The target was transcription elongation factor GreA from Candidatus Phytoplasma phoenicium, possibly a single domain of the protein.

Target sequence: MQNILKNVKIIFTSSENKKIYIGKTVYLKFLNTSEPNQLVYLVGALEADPFENKISIESPLGQSLKGCEAGDQVLVKTEKGKNFKVEILKVE

Starting binder, an 88-residue minibinder: SSIPTLYAILLRAAREGGPFHGRAIIEHPPVARRILIVLEAFSLDFLSREEAVRILRRVVEENVKSPEDRRALFIAALRALDEMEKNQ

In silico complex, binder last:
């Protein structure tokens, strides 16, 4: 048990905590639209829930955010809608 | 898209299925609002179409008792998705 807990703490303090992946909370600013800033939770496809701001990592937005960090500006391209740009304000 | 615009799309899509479908939207305001939230998330690419359809089905099944109203609301929502894809 103690070794597992130590390893968990090391993971939580690693520089990978800056990058967006499933499980992260992300603060977004929309740059090319009139949408207000959004707080979103990245989840798996079956857990997507727009009523709780849970965005699937497999959605067009989720895929565009994957691996990015705070300060990045990301162009989201999709076939069904206009391309739009977001700025990542914070990742937790 | 704004909520008033999405509501107009939803209601127009429902009425293409007949007057019963339009009435189902008008008679279930809380469910219509939840459908609009899903449509807005889809328009922002927060959801793939498959995810949107799954969530829309859950919304009507969990919140509408009448099987006929569930079907009408679900079909209207699907037509609204199709319309949004055509417009963008």
């Amino acid at each position: 048990m103690q070794n597992i807990l130590k390893n968990v703490k090391i993971i939580f303090t690693s520089s990978e905590n800056k990058k967006i992946y499933i499980g992260k909370t992300v603060y977004l600013k929309f740059l090319n639209t009139s949408e207000p800033n959004q707080l979103v939770y990245l989840v798996g496809a079956l857990e997507a829930d727009p009523f709780e701001n849970k965005i699937s990592i497999e959605s067009p937005l989720g895929q565009s955010l994957k691996g990015c960090e705070a300060g990045d500006q990301v162009l989201v391209k999709t076939e069904k809608g206009k391309n739009f740009k977001v700025e990542i304000l914070k990742v937790e | 898209s704004s909520i008033p615009t999405l509501y107009a799309i939803l209601l127009r899509a429902a009425r293409e299925g007949g007057p019963f479908h339009g009435r189902a939207i008008i008679e279930h305001p809380p469910v219509a609002r939840r459908i609009l939230i899903v449509l807005e998330a889809f328009s922002l690419d927060f959801l793939s179409r498959e995810e949107a359809v799954r969530i829309l089905r859950r919304v009507v099944e969990e919140n509408v008792k009448s099987p006929e109203d569930r079907r009408a609301l679900f079909i209207a929502a699907l037509r609204a998705l199709d319309e949004m894809e055509k417009n963008q």

The site ran from the target's exposed P50 and F51, past a hydrophobic patch at F30, I55 and L61, to a charged loop bearing E79 and K80. The binder faced it with helices 3 and 4 and the loop between them. All structures and binding outcomes here were computed, and none was measured. Each candidate was made from, and compared with, the template, meaning the best design up to that point.

## Candidate 1: R34Q+E51D

Binder R34 in helix 3 lay against target F51, and binder E51 in helix 4 hydrogen-bonded to target S56. I'd call the pair a predicted loser for binding. No reliable pose emerged. Both substitutions shortened a side chain and may have left a partner out of reach, but their effects were not separated.

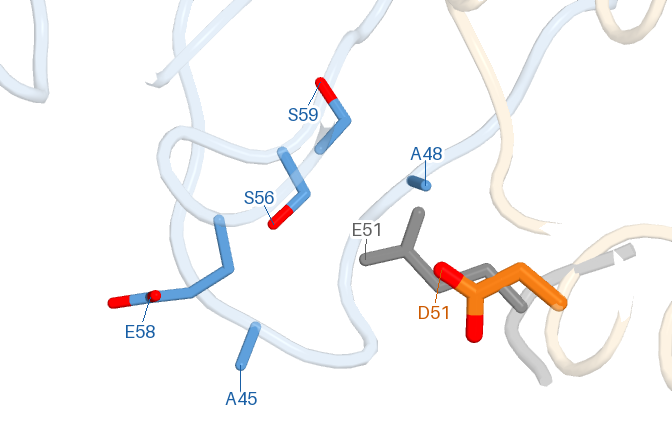
E51D near target A45, A48 and S56, with the old side chain gray, the new one orange and target residues blue. These views use one predicted model apiece and draw its polar contacts as dashes; only those that persist from model to model count as bonds in the text.

## Candidate 2: L47P

L47, in the binder's central loop, rested on target P50. Proline there was expected to lower affinity, and the complex could not be modelled with confidence. Proline shortens the side chain and restricts the backbone, so it plausibly disturbed both that contact and the loop's shape.

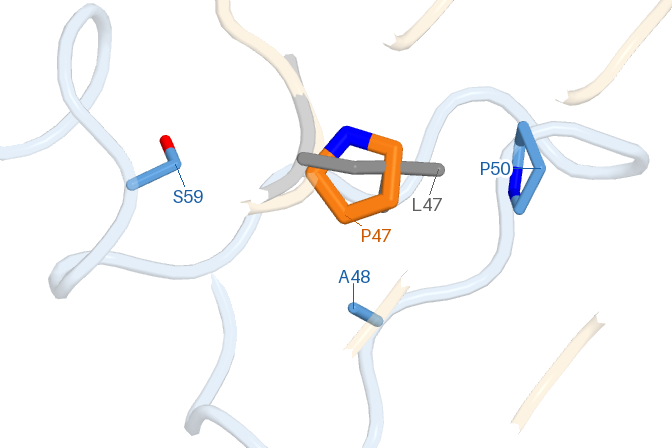
L47P laid onto the template's pose, near target A48, P50 and S59.

## Candidate 3: F42G+F46L+S48Y+R58Y

Binder F42 lay against target K80, and F46 covered target F30, I55 and L61. Binder S48 and R58 only grazed target P60 and D49, respectively. With these substitutions, the binder was predicted to underperform the template. Its placement was uncertain. Lost packing at 42 and 46, or crowding by the tyrosines, could have been responsible.

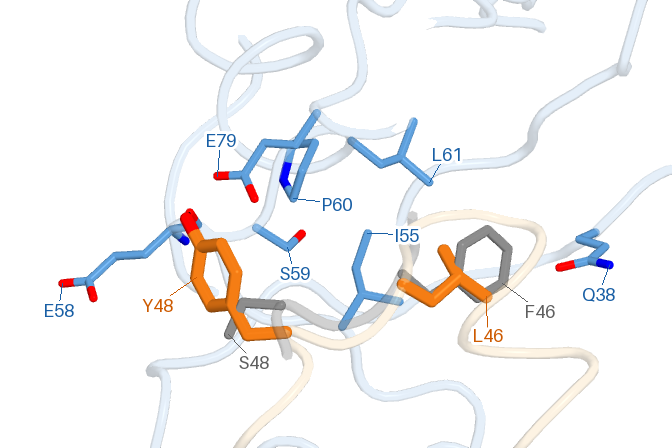
F46L and S48Y near target I55, E58, P60 and L61.

## Candidate 4: F42W+F46Q+D82E+Q88N

Besides the same two phenylalanines, this changed binder D82, which had no stable target contact, and terminal Q88, which touched target K80. The set improved predicted affinity and became the template.

W42 still packed on target K80 and added a backbone hydrogen bond to it. Q46 stayed against target I55 and L61 and hydrogen-bonded to target Q38. E82 made no steady contact, and N88 only brushed the lysine. Glutamine may suit a hydrophobic patch with a polar rim, though no single substitution could be credited.

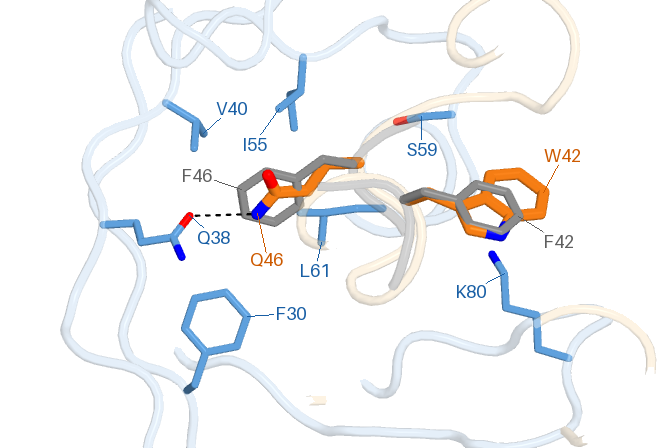
F46Q and F42W near target Q38, I55, L61 and K80.

## Candidate 5: E40D+A41V+L44N+D45N

In binder helix 3, E40 sat near the like-charged target E35, A41 touched target P50, and L44 packed on target E35. Binder D45 contacted target P60, T78 and F84, with a salt bridge to K80 and a backbone hydrogen bond to L61. I'd call this set a heavy loser for predicted binding. It gave no dependable pose. The new residues are all poorer helix formers, which may have unsettled the end of helix 3.

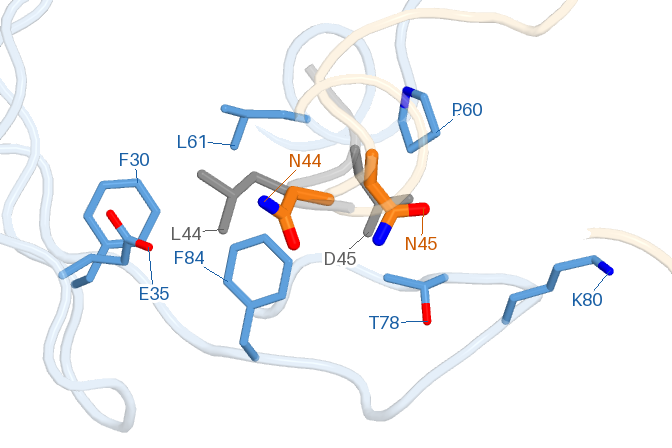
D45N and L44N near target F30, E35, P60 and K80.

## Candidate 6: D45G

This removed the binder side chain that bridged to target K80 and packed on target P60, T78 and F84. D45G was expected to raise affinity and was carried forward.

The backbone hydrogen bond to target L61 survived, and binder W42 and R49 gained hydrogen bonds to target E79. Binder A41 eased away from target P50, as did Q46 from target L61. The loop's backbone apparently mattered more here than the salt bridge.

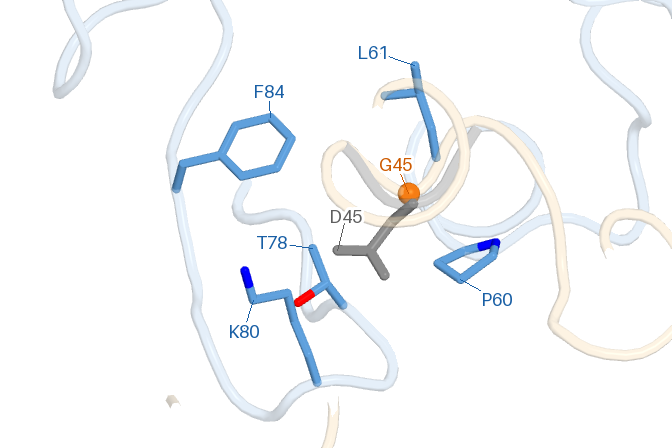
D45G near target P60, L61, T78 and K80.

## Candidate 7: A41E+R54A

Binder A41 now only skimmed target P50, while R54 in helix 4 hydrogen-bonded to the backbone of target A45 and lay on target L46. With both substitutions, the binder was predicted to fall far behind the template. No credible pose resulted. Alanine could not supply arginine's hydrogen bond, and glutamate put a charge beside a nonpolar ring; either might have hurt.

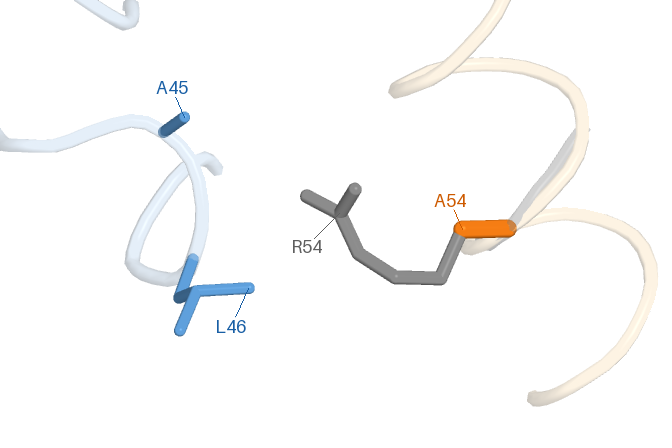
R54A laid onto the template's pose, near target A45 and L46.

## Candidate 8: S48T

S48, in the binder's central loop, lightly touched target S59, P60 and E79. Threonine improved computed affinity and joined the template.

T48 packed against target E58. Binder A41 regained target P50, while binder I55 lost target A48. The added methyl group probably gave the loop a snugger fit with little extra bulk.

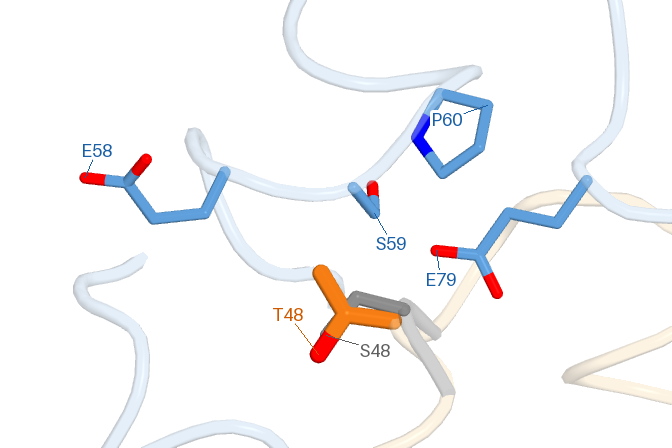
S48T near target E58, S59, P60 and E79.

## Candidate 9: R34H+V38E+Q46M+R54Y

Binder R34 and V38 both packed on target F51. Binder Q46 bonded to target Q38 and touched I55, and binder R54 engaged target A45 and L46. I'd call the combination a large predicted loss. The model could not place it convincingly. A charge against the phenylalanine and the removal of hydrogen-bonding groups at 46 and 54 were all plausible causes.

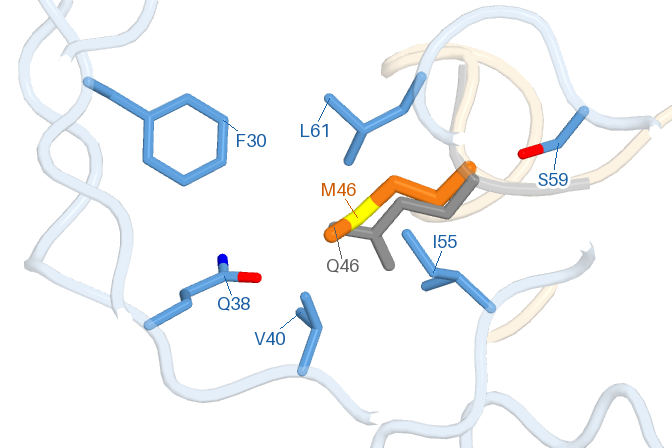
Q46M laid onto the template's pose, near target Q38, I55 and L61.

## Candidate 10: G45D+E85I

Binder G45 held target S59 and L61 through backbone hydrogen bonds, and E85, near the binder's C-terminus, grazed target K80. The pair was expected to raise affinity and became the template.

D45 kept the bond to target L61, packed on target P60, V76, T78 and F84, hydrogen-bonded to T78 and restored the K80 salt bridge. I85 only brushed target E79 and K80. Binder W42 traded its bond to target E79 for one to K80. This candidate alone could not apportion the gain.

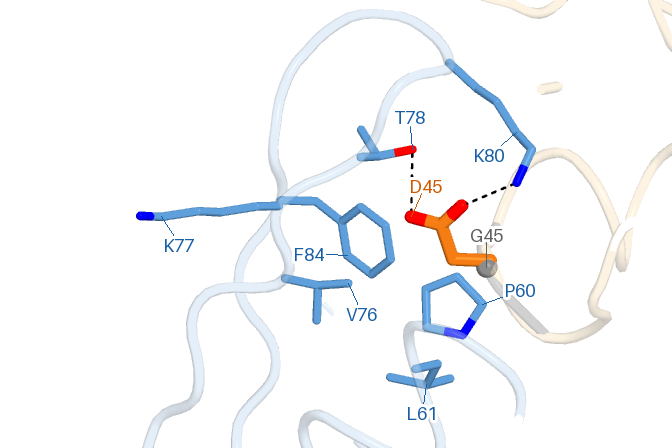
G45D near target P60, L61, T78 and K80.

## Candidate 11: Y7R

Y7, in binder helix 1, had no lasting contact with the target. With Y7R, the binder was predicted to track the template closely, and the substitution was not kept. Arginine made no steady contact either, consistent with a position outside the interface.

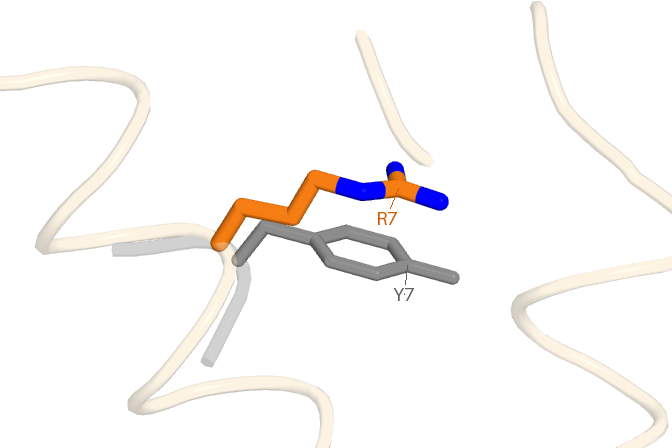
Y7R, with no target residue close enough to be drawn.

## Candidate 12: D45G

Binder D45, engaged with target P60, V76, T78, K80 and F84, became glycine again, this time alongside I85. Predicted affinity stayed about the same, and the template kept aspartate.

G45 hydrogen-bonded to target S59 and L61, and binder W42 moved its bond from target K80 to E79. The two arrangements seemed roughly equivalent here. That pointed to E85I as the likelier source of candidate 10's gain, perhaps by removing a negative charge near target E79, though its faint contacts explained little.

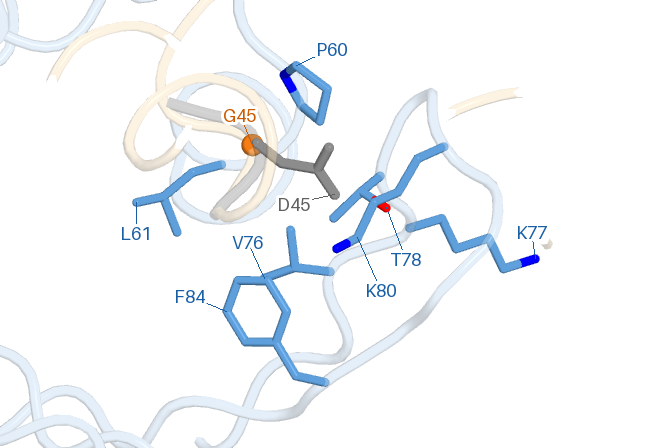
D45G near target P60, L61, V76, T78 and K80.

## Candidate 13: D45G+V53A

The same loop substitution was paired with one at V53, a helix 4 residue of the binder with no stable target contact. I'd call the pair neutral for predicted binding, and neither was retained. G45 again bonded to target S59 and L61, and A53 stayed off the target, suggesting that the smaller side chain cost little.

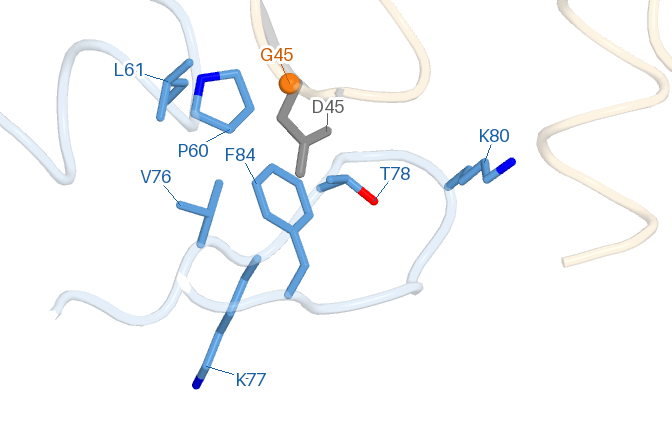
D45G near target P60, L61, T78 and F84.

## Candidate 14: Q46G+M84R

Binder Q46 bonded to target Q38 and packed on target I55 and L61, while M84 in helix 5 skimmed target E79, K80 and G81. Together the substitutions were expected to lower affinity sharply.

The binder shifted position. G46 made only a backbone hydrogen bond to target S56, and R84 had no steady contact. Uncovering the hydrophobic patch seemed the likelier cause, though arginine near target K80 may have contributed.

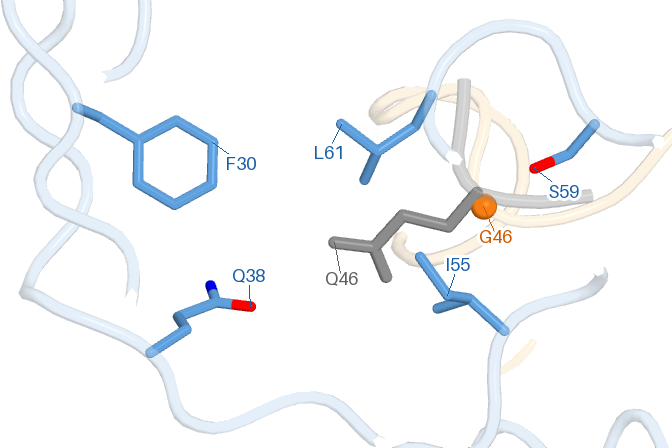
Q46G near target F30, Q38, I55 and L61.

## Candidate 15: L36A

L36 lay in binder helix 3 without consistently touching the target. With alanine there, the binder was predicted to underperform the template. A36 made no steady contact, and binder A41 and D45 even gained contacts with target P50 and S59, respectively. The interface did not explain the loss; leucine may have supported the binder's own fold.

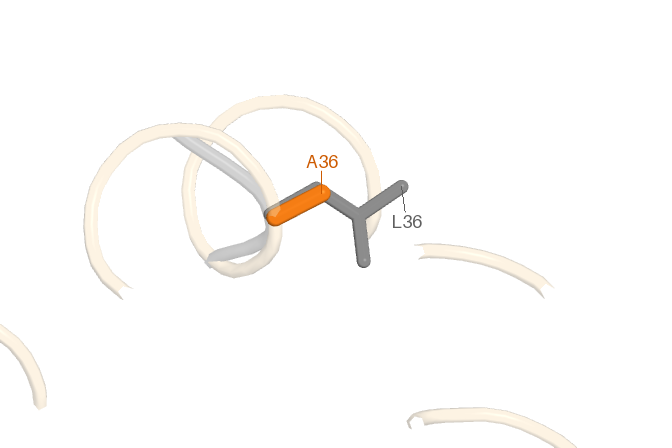
L36A, with no target residue near enough to be shown.

## Candidate 16: I37P+L47I+E51Y+R58K

Binder I37 packed on target P50 and F51, and L47 on P50. Binder E51 touched target A45 and A48 and bonded to S56, while binder R58 grazed target D49. The set greatly weakened predicted affinity and left the pose unresolved. Proline within helix 3 was an obvious suspect, as was a bulky tyrosine replacing the bonded glutamate.

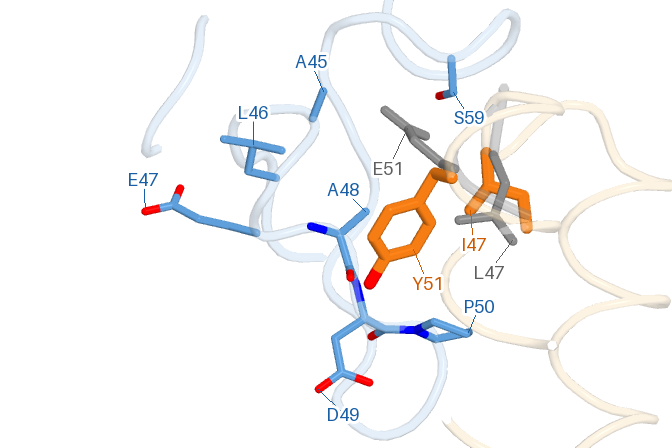
E51Y and L47I laid onto the template's pose, near target A45, A48 and P50.

## Candidate 17: R34F+I37W+Q46L+K86S

Binder R34 and I37 met target F51, with I37 also on P50. Binder Q46 engaged target Q38, I55 and L61, and binder K86 shared a backbone hydrogen bond with target E79. I'd call this a major predicted loss. No trustworthy pose was found. The large rings may have crowded target F51, and leucine could not bond to target Q38, but neither effect was isolated.

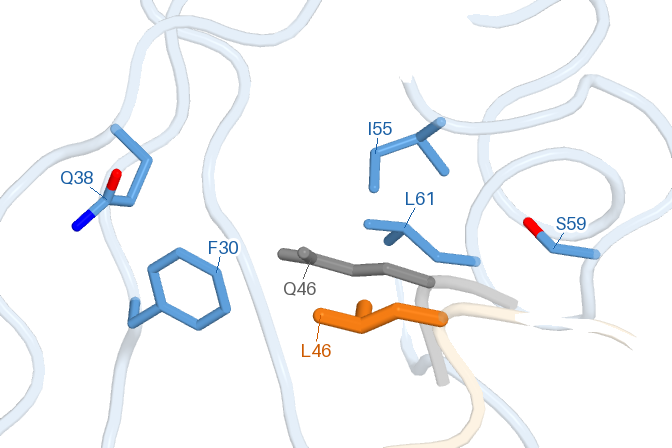
Q46L near target F30, Q38, I55 and L61.

## What the predictions favored

The best design was candidate 10, carrying F42W+F46Q+S48T+D82E+E85I+Q88N. It was predicted to bind far better than the start, with a confidently modelled interface.

Final sequence: SSIPTLYAILLRAAREGGPFHGRAIIEHPPVARRILIVLEAWSLDQLTREEAVRILRRVVEENVKSPEDRRALFIAALRALEEMIKNN

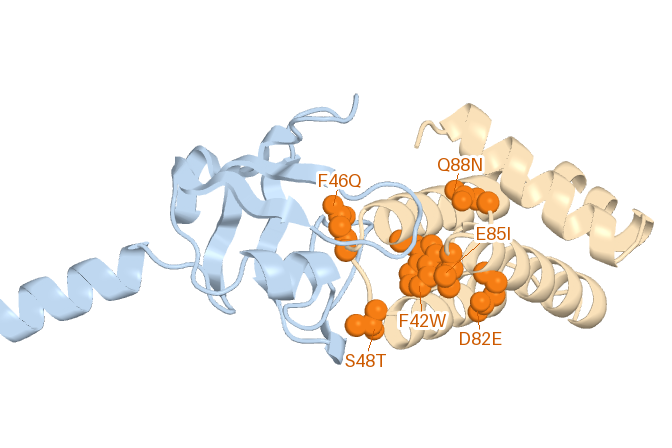
The final complex, with the target pale blue, the binder pale orange and side chains that differ from the start as orange spheres.

The predictions favored nonpolar packing around target P50 and F51, supplied by binder I37, V38, L47, I55, V59 and the aliphatic part of R34. Binder E51 and R54 added hydrogen bonds to target S56 and the A45 backbone. Most of these positions were changed only in groups or not at all, so their individual importance remained inferred.

In and beside the central loop, the favored binder had tryptophan at 42 against target K80, glutamine at 46 spanning target Q38, I55 and L61, and threonine at 48 against target E58. Position 45 accepted aspartate or glycine, both keeping the backbone bond to target L61. Near the C-terminus, isoleucine appeared preferable to glutamate at 85.

The clearest substitutions to avoid were L47P and L36A, each predicted to hurt on its own. Combinations that stripped the side chain from 46, replaced E51 or R54, or put proline, acid or bulky rings against target P50 and F51 were also disfavored.